How can a helical binder grip a surface where greasy side chains lie among charges and backbone polar groups? Covering the hydrocarbon releases water, but any polar group covered along with it needs a new partner. This site on dihydrofolate reductase from Aeromonas poses that problem to a 90-residue minibinder, which approaches with its third and fourth helices.

Target sequence: MTVRLIAAMSSEGIIGIGNDLPWSLKDDLKHFKALTMGRAVVMGSKTFDSIGQPLPGRHNIVITRTPRANGENLTFVKEPPRLADADIIGGAQIYQHYLQSGLVDELVITFVDACVASKGGGKVHFFPANFFSCFVPCFIESKFERNQGNEHSFKIVRYIRR

Starting binder: GEEENIRKIEEIMKTMEKMLEKVAEENKETFREIKERLKEALYNEEKVEEVVDIVEELLKIVDSSDPMQALIFRVMTLLTEVLLYYKARQ

Folding the sequences together gives this model.
Amino acid sequence: MTVRLIAAMSSEGIIGIGNDLPWSLKDDLKHFKALTMGRAVVMGSKTFDSIGQPLPGRHNIVITRTPRANGENLTFVKEPPRLADADIIGGAQIYQHYLQSGLVDELVITFVDACVASKGGGKVHFFPANFFSCFVPCFIESKFERNQGNEHSFKIVRYIRR
Amino acid sequence: GEEENIRKIEEIMKTMEKMLEKVAEENKETFREIKERLKEALYNEEKVEEVVDIVEELLKIVDSSDPMQALIFRVMTLLTEVLLYYKARQ
């Protein structure tokens, strides 16, 4: 029974520019799928719209004030739920809420070896910097090299609550 | 190794010098004190536990502007690697 927060960020802490991810990392997506399969995933409406459809094999919980119809493995809620077993997958406001709540047990952070601040193309979205005051790094879970499927090298780090 | 870890600590200190240029004048002396305390903690494996508390103090005196946020995250990314280096040696 674990609440995890899962994010990928540039060396600058950037998680998105405009409505897009500033990279394509095939092995990070595979890791994310393996990590989250069969679990509840909690996200904001902008993140859901960016994905375009519910993540298969997971219970999708989307936080929005706009009324929307539920579906199979898809639930829209007006307030962030308090769950004992869930993965928080973004965006920035949702991360901020759950980090402040004290409910998150672990962070799974992908650190992408890219600097993307100068790309332009929209508003820059940062991961909340205050996570470092509540979580300590535990181990490097995986390392991946740049290749045909990964635009950049990256490492995945597990953090636990201090 | 140890040489790589020292280079990361040096990069942290250089990044904090860039941050100092952007810190409000009334907070510059406090920032310098925080920077020196962080340096001492990073070069002394026995004091590395203090790093998280020192960063918490740092975050109270820096602004949320995009340039500052990018510098903060550069420091935090490097701190993560330094902390993991010391943890692996235990």
């Amino acid at each position: 029974m674990t609440v995890r927060l899962i994010a990928a960020m540039s060396s600058e802490g950037i998680i998105g520019i405009g409505n897009d991810l500033p990279w394509s990392l095939k092995d990070d997506l595979k890791h994310f799928k393996a990590l989250t399969m069969g679990r509840a995933v909690v996200m904001g409406s902008k993140t859901f719209d960016s994905i375009g459809q519910p993540l298969p094999g997971r219970h999708n919980i989307v936080i929005t004030r706009t009324p929307r119809a539920n579906g199979e493995n898809l639930t829209f809620v007006k307030e962030p739920p308090r769950l004992a077993d869930a993965d928080i997958i973004g965006g920035a406001q949702i991360y901020q809420h759950y980090l402040q709540s004290g409910l998150v047990d672990e962070l799974v952070i992908t650190f992408v070896d890219a600097c993307v601040a100068s790309k332009g193309g929209g508003k820059v979205h940062f991961f909340p910097a205050n996570f470092f005051s509540c979580f300590v790094p535990c181990f490097i879970e995986s390392k991946f090299e740049r290749n045909q499927g990964n635009e950049h090298s990256f490492k995945i780090v597990r953090y636990i609550r201090r | 190794g140890e040489e790589e870890n020292i280079r990361k600590i040096e990069e942290i200190m250089k990044t904090m010098e860039k941050m100092l240029e952007k810190v409000a004048e009334e907070n510059k002396e406090t920032f310098r004190e925080i920077k020196e305390r962080l340096k001492e903690a990073l070069y002394n494996e026995e004091k590395v536990e203090e790093v998280v508390d020192i960063v918490e103090e740092l975050l109270k005196i820096v602004d949320s502007s995009d340039p500052m946020q990018a510098l903060i995250f550069r420091v935090m990314t490097l701190l993560t690697e330094v902390l993991l280096y010391y943890k692996a040696r235990q």

All structures and binding outcomes here are computed, and none has been tested by experiment. Mutations are always in the binder, and each candidate is compared with the parent, the best design up to that point.

## Candidate 1: position 83

The mutation p.Leu83Met alters a helix 4 leucine resting against target Phe132 and Pro137. Versus the parent, this variant is predicted to be the stronger binder, and it becomes the new parent. Methionine keeps the same partners, so its flexible, unbranched chain may simply fit them better.

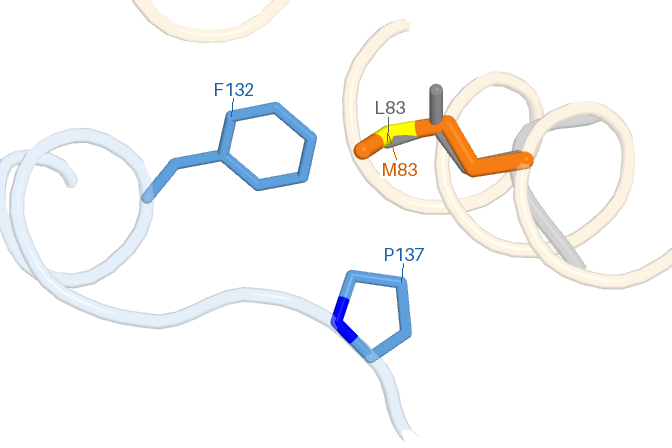
The p.Leu83Met site beside target Phe132 and Pro137, with the old side chain gray, the new one orange and target residues blue. Each close-up shows one of several predicted models, with close polar atoms joined by dashes; the text goes by what most predictions agree on, which may be fewer bonds.

## Candidate 2: position 59

In helix 3, p.Leu59Arg replaces a leucine touching target Ala129. Next to the parent, the variant is expected to bind far worse, and it is dropped. Arginine hydrogen-bonds to the Ala129 backbone and reaches target Phe132, but binder Met76 loses target Ala129 and Phe131. A bulky charge probably disturbs this nonpolar patch.

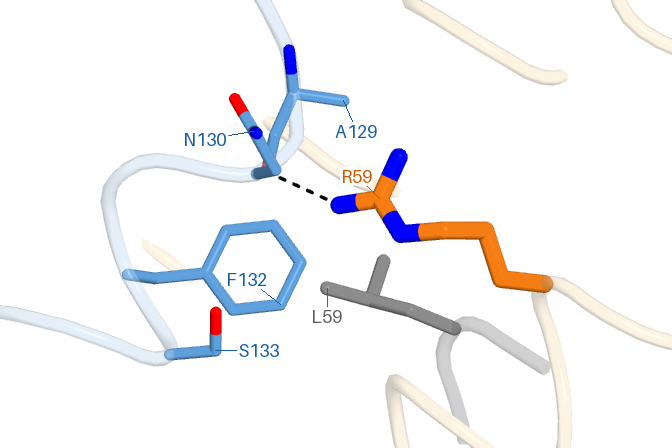
The p.Leu59Arg site with target Ala129, Asn130, Phe132 and Ser133.

## Candidate 3: positions 59, 73 and 87

This candidate combines p.Leu59Ile, p.Phe73Leu and p.Lys87Tyr. Binder Leu59 touches target Ala129 and Lys87 meets target Cys138, while Phe73, in helix 4, nestles among target Met9, Glu12, Gly13, Phe127, Ala129 and Phe131.

The predicted result is much poorer binding, so the parent stays. Ile59 shifts to target Asn130, Tyr87 only grazes target Pro137, and Leu73 trades target Met9, Glu12 and Phe131 for Phe132. Losing the ring may matter, but the blame cannot be apportioned.

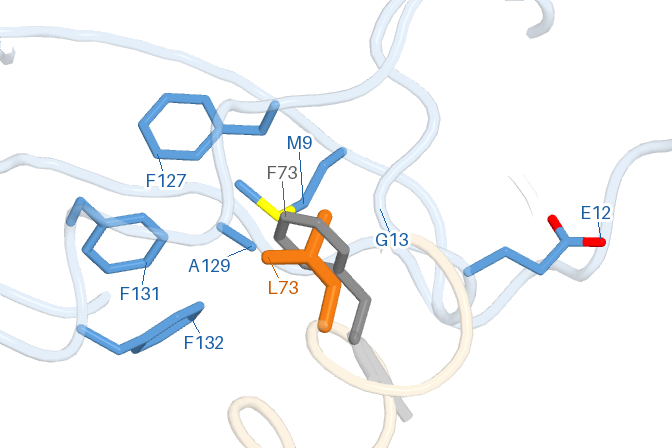
The p.Phe73Leu site with target Met9, Glu12, Gly13, Phe127, Ala129, Phe131 and Phe132.

## Candidate 4: positions 56, 59 and 66

The mutations p.Glu56Arg, p.Leu59Pro and p.Asp66Glu change residues touching target Ser133, Ala129 and Phe126, respectively. Binding is expected to decrease sharply relative to the parent, which is retained. Glu66 keeps its partner, Arg56 bonds to the Ser133 backbone but nears the positive target Arg162, and Pro59 scarcely reaches target Asn130. Repulsion and a proline-strained helix are both plausible causes.

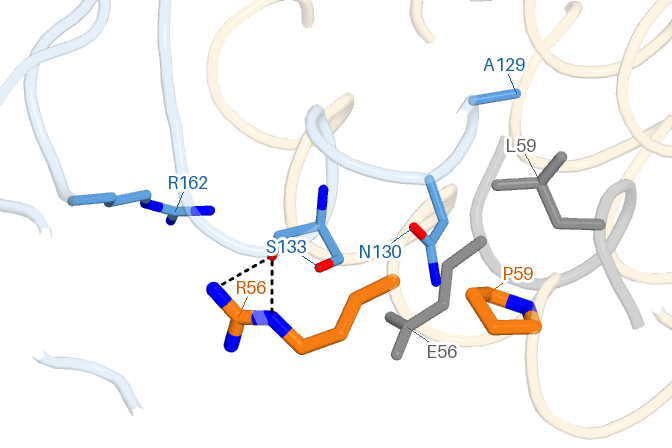
The p.Glu56Arg and p.Leu59Pro sites with target Ala129, Asn130, Ser133 and Arg162.

## Candidate 5: positions 52, 73 and 77

Here p.Val52Pro, p.Phe73His and p.Thr77Lys arrive together. Binder Val52 touches target Ser133 and Arg162, Phe73 fills the niche around target Gly13, and Thr77 brushes target Ser11 and Phe111.

Carrying these mutations, the binder forms a stronger modelled interaction and becomes the parent. Pro52 keeps target Arg162, Lys77 lies against target Phe111, and His73 hydrogen-bonds to the backbone of target Phe127. A polar ring may suit a niche lined with backbone, although any of the three could supply the gain.

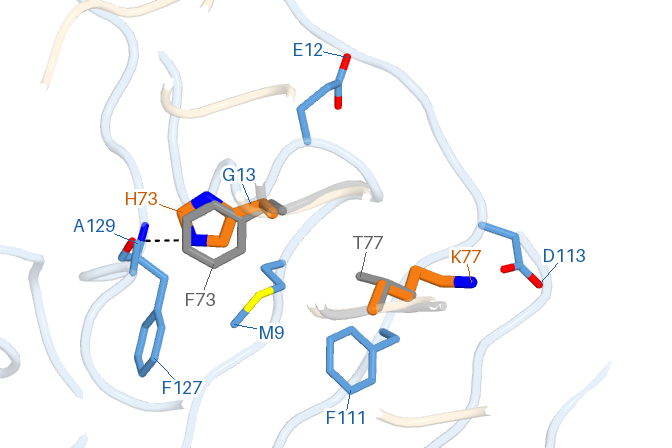
The p.Phe73His and p.Thr77Lys sites with target residues including Glu12, Gly13, Phe111 and Phe127.

## Candidate 6: position 52

With p.Pro52Glu, an acid replaces the proline against target Arg162. Versus the parent, the variant is predicted to be the weaker binder and is discarded. Glu52 gains a salt bridge to Arg162, but binder Val55 loses target Phe132 and binder Leu59 loses target Ala129. The ion pair apparently fails to repay the disturbed helix 3 packing.

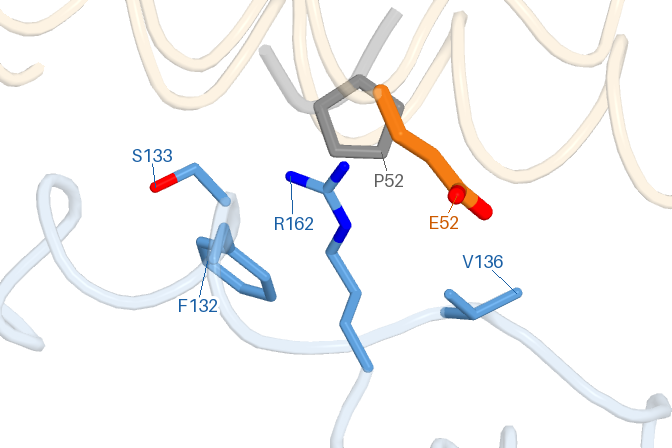
The p.Pro52Glu site with target Phe132, Ser133, Val136 and Arg162.

## Candidate 7: position 49

The mutation p.Glu49Asp shortens a helix 3 acid that has no lasting contact with the target. The variant is expected to bind about as well as the parent, which stays. Aspartate also finds no partner, which probably explains the indifference.

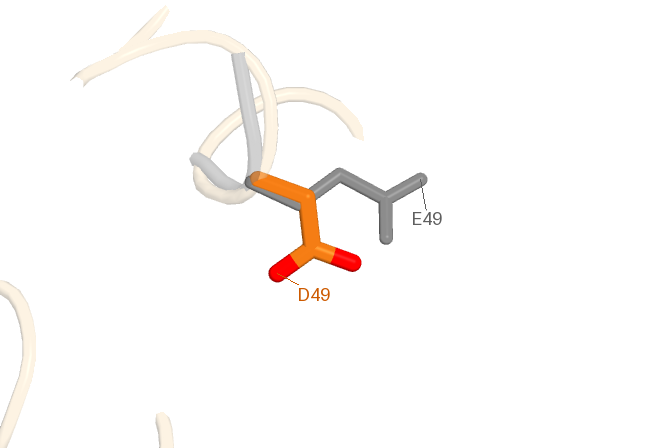
The p.Glu49Asp site, with no target residue near enough to draw.

## Candidate 8: positions 56, 76 and 79

This candidate carries p.Glu56Lys, p.Met76Leu and p.Leu79Met. Binder Glu56 touches target Ser133, Met76 covers target Ala129 and Phe132, and Leu79 also meets Phe132.

The prediction is poorer binding, and the set is rejected. Leu76 keeps its partners, but Lys56 and Met79 make no stable contact, and binder Val55 leaves Phe132. Thinner coverage of that ring may be responsible.

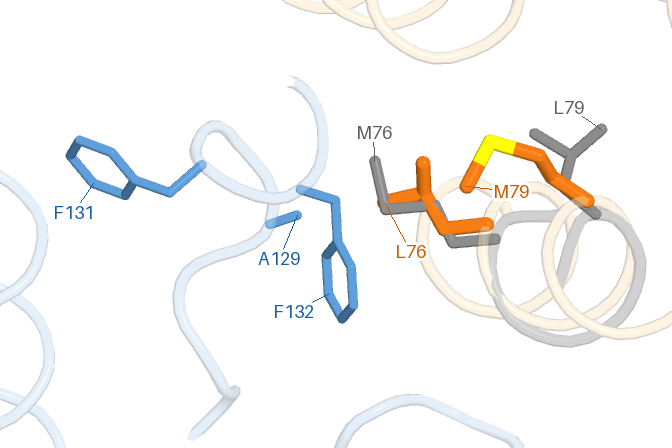
The p.Met76Leu and p.Leu79Met sites with target Ala129, Phe131 and Phe132.

## Candidate 9: positions 70, 74 and 83

The mutations are p.Ala70Arg, p.Arg74Lys and p.Met83Trp. Binder Ala70 touches target Glu12, Arg74 skims target Ser11, and Met83 rests on target Phe132 and Pro137.

Binding is expected to stay roughly level with the parent, so none is kept. Arg70 forms a salt bridge with Glu12, Lys74 touches that same acid, and Trp83 bonds to the Pro137 backbone, while binder Lys87 loses target Cys138. The cost of stripping water from these polar groups may cancel their benefit.

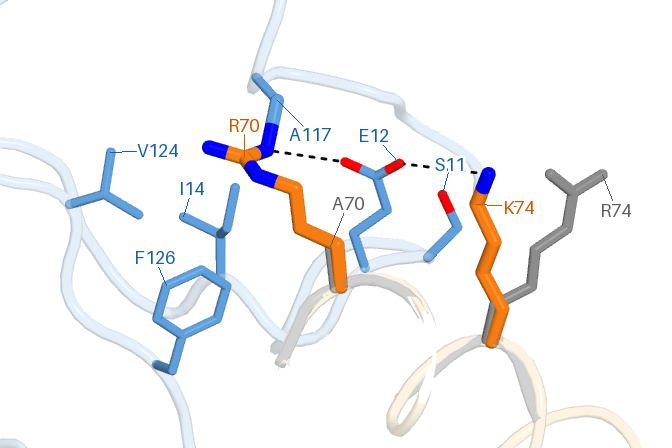
The p.Ala70Arg and p.Arg74Lys sites with target residues including Ser11, Glu12, Ala117 and Phe126.

## Candidate 10: positions 66, 79 and 83

Here p.Asp66Leu alters a neighbor of target Phe126, while p.Leu79Glu and p.Met83Leu alter residues covering target Phe132. The modelled interaction is far weaker than that of the parent, which remains. Leu66 adds target Ala117, but Glu79, Leu83 and binder Val55 all lose Phe132. An acid probably suits that aromatic surface poorly, and the change at 83 reverses an earlier gain.

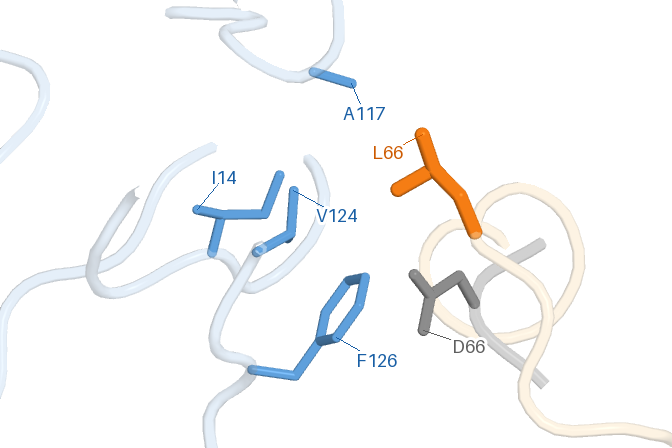
The p.Asp66Leu site with target Ile14, Ala117, Val124 and Phe126.

## Candidate 11: position 53

The mutation p.Asp53Lys reverses a helix 3 charge that forms a salt bridge with target Arg162. The variant is predicted to be about as good a binder as the parent and is not adopted. Lysine hardly reaches Arg162, so the bridge seems dispensable, perhaps because water competes for both charges.

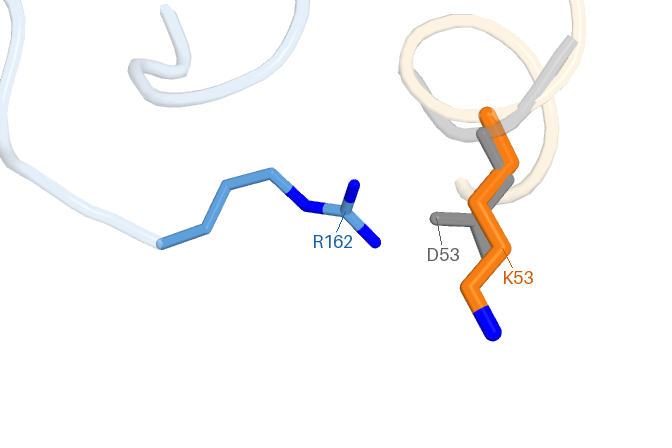
The p.Asp53Lys site with target Arg162.

## Candidate 12: positions 59, 70 and 87

This candidate joins p.Leu59Val, p.Ala70Gly and p.Lys87Arg. Binder Leu59 touches target Ala129 and Asn130, Ala70 meets target Glu12, and Lys87 meets target Cys138.

It is expected to bind about equally well, leaving the parent in place. Val59 keeps only Asn130, Gly70 has just glancing contacts, and Arg87 bonds to the Cys138 backbone. Small losses and gains may offset each other.

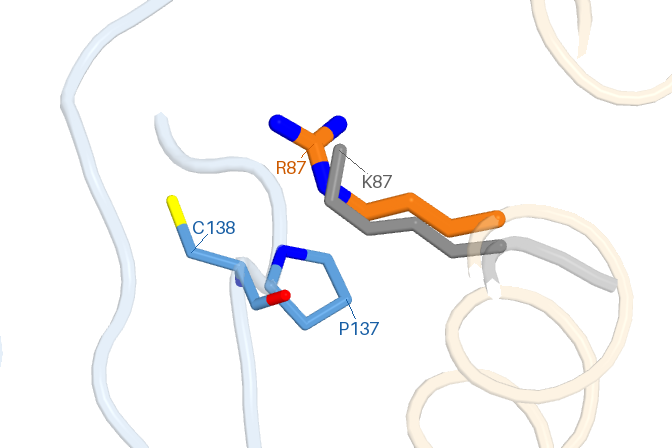
The p.Lys87Arg site with target Pro137 and Cys138.

## Candidate 13: position 70

With p.Ala70Ser, the side chain beside target Glu12 acquires a hydroxyl. Predicted binding is essentially unaffected, and the parent stays. Serine keeps the contact without adding a hydrogen bond, suggesting a tolerant position.

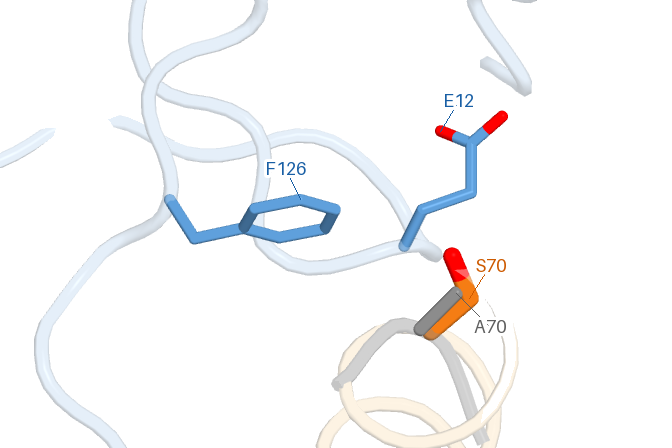
The p.Ala70Ser site with target Glu12 and Phe126.

## Candidate 14: position 73

The mutation p.His73Ala removes a ring that touches target Glu12, Gly13, Phe126 and Ala129 and bonds to the Phe127 backbone. Binding is expected to decrease relative to the parent, so histidine stays. Alanine only grazes the niche and cannot make that bond. Both the filling and the polar contact plausibly count.

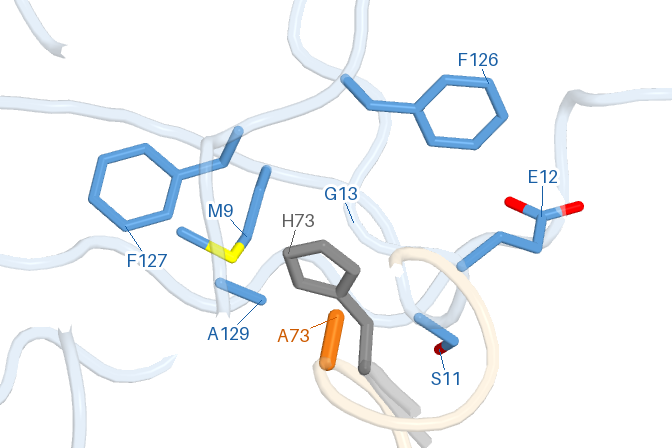
The p.His73Ala site with target residues including Glu12, Gly13, Phe126, Phe127 and Ala129.

## Candidate 15: position 73

Next, p.His73Leu puts a branched hydrocarbon in place of the same ring beside target Phe127. The modelled interaction is far weaker than the parent's, and the mutation is dropped. Leucine touches target Met9, Gly13 and Phe132 without the backbone bond, and binder Gln69 loses target Phe126. Since even alanine costs less, the likely trouble is a shape that displaces neighbors where a flat ring fits.

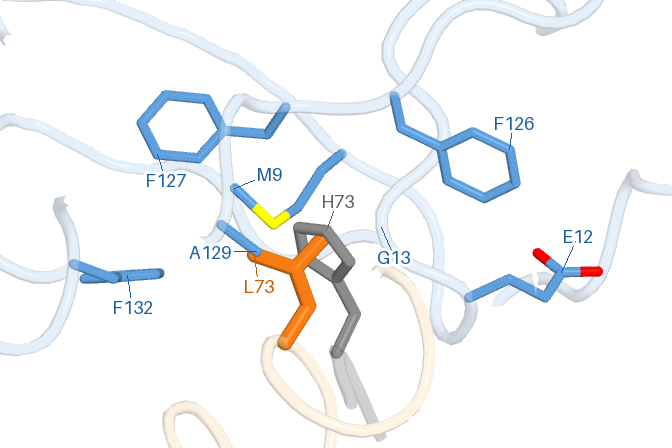
The p.His73Leu site with target residues including Met9, Gly13, Phe126, Phe127 and Phe132.

## Candidate 16: positions 69, 76 and 81

The mutations are p.Gln69Val, p.Met76Leu and p.Glu81Arg. Binder Gln69 touches target Phe126, Met76 covers target Ala129 and Phe132, and Glu81 forms a salt bridge with target Lys155.

This variant is predicted to be much the weaker binder and is discarded. Val69 and Leu76 keep their partners, but Arg81 brings positive charge close to Lys155. Repulsion is a reasonable suspect, though it is not tested alone.

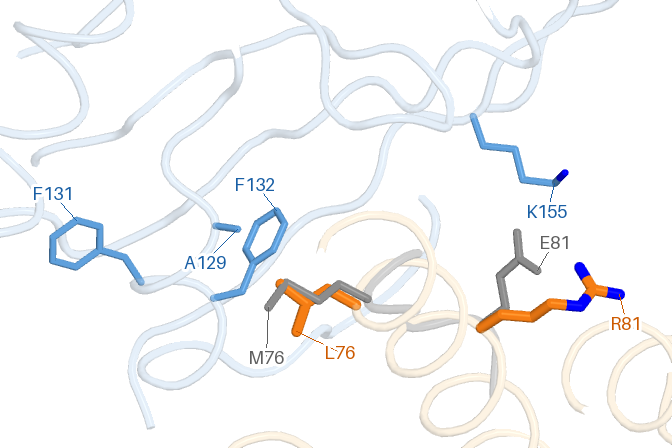
The p.Met76Leu and p.Glu81Arg sites with target Ala129, Phe131, Phe132 and Lys155.

## Candidate 17: positions 56, 77 and 79

Here p.Glu56Lys, p.Lys77Arg and p.Leu79Met change residues touching target Ser133, Phe111 and Phe132, respectively. The variant is expected to bind better than the parent and takes its place.

Lys56 and Met79 hold those contacts. Arg77 adds hydrogen bonds to the backbone of target Phe111 and Val112 and a salt bridge with target Asp113, a network well suited to its forked guanidinium group. Candidate 8 shares the other two mutations, which points toward Arg77 without isolating it, since that candidate also carries Leu76.

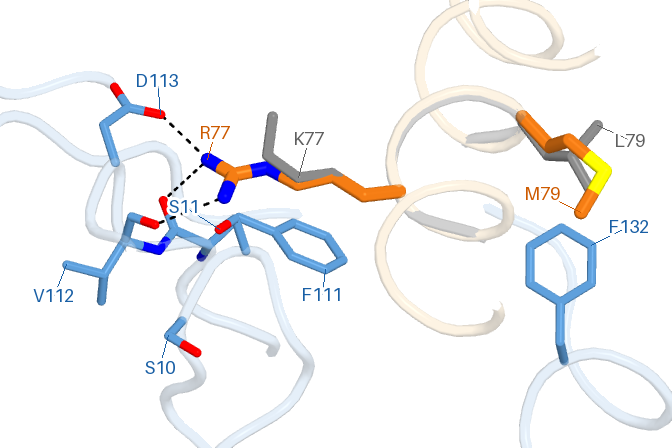
The p.Lys77Arg and p.Leu79Met sites with target residues including Phe111, Val112, Asp113 and Phe132.

## Candidate 18: positions 56, 69 and 74

This candidate combines p.Lys56Arg, p.Gln69Met and p.Arg74Val. Binder Lys56 touches target Ser133, Gln69 meets target Phe126, and Arg74 brushes target Ser11 and Cys115.

The forecast is much poorer binding, so the parent stands. Arg56 bonds to Ser133, and Met69 and Val74 change little locally. However, binder Val51 loses target Phe132, and binder Pro52 and Asp53 lose target Arg162. Helix 3 may be loosening, though the contacts do not reveal why.

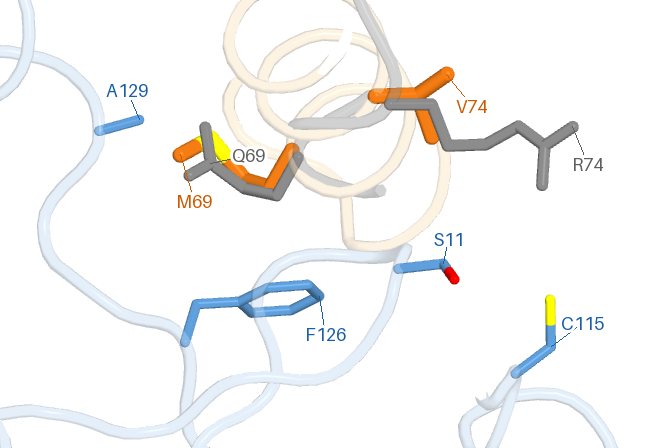
The p.Gln69Met and p.Arg74Val sites with target Ser11, Cys115, Phe126 and Ala129.

## What the site favors

The best design is candidate 17, which has a confidently modelled interface and is predicted to bind far better than the start. It carries p.Val52Pro, p.Glu56Lys, p.Phe73His, p.Thr77Arg, p.Leu79Met and p.Leu83Met.

Final binder: GEEENIRKIEEIMKTMEKMLEKVAEENKETFREIKERLKEALYNEEKVEEVPDIVKELLKIVDSSDPMQALIHRVMRLMTEVMLYYKARQ

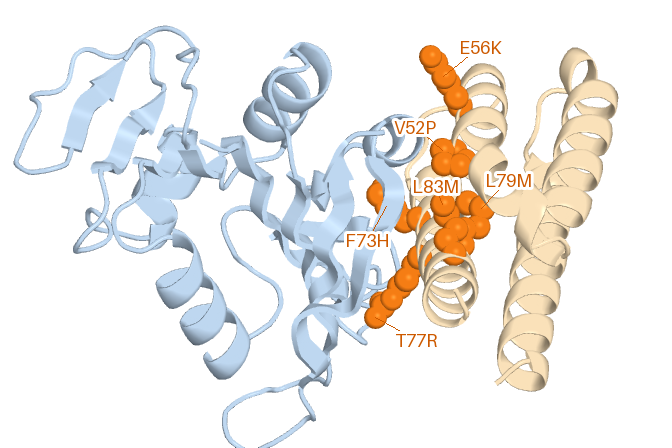
The final complex, with the target pale blue, the binder pale orange and side chains that differ from the start as orange spheres.

The predictions favor a nonpolar center. Binder Val51, Val55, Met76 and Met79 cover target Phe132, Leu59 meets target Ala129, and Met83, preferred over leucine, rests on target Pro137. Binder Thr80, which bonds to target Tyr159, and Leu84, which lies along target Pro137 to Ile140, extend this surface but are never varied.

Beside that center, the favored polar side chains engage the target's backbone: a flat histidine at binder position 73 for target Phe127, and arginine at 77 for target Phe111 and Val112, with Asp113 as a countercharge. An acid at 81 complements target Lys155. Binder positions 49, 53 and 70 appear forgiving, and added salt bridges do not reliably help.

The predictions argue against leucine or alanine at binder position 73, arginine at 59 and glutamate at 52. With less certainty, because they appear only in combinations, they also disfavor proline at 59, leucine at 76, an acid at 79, and arginine at 56 or 81, near the target's own positive charges.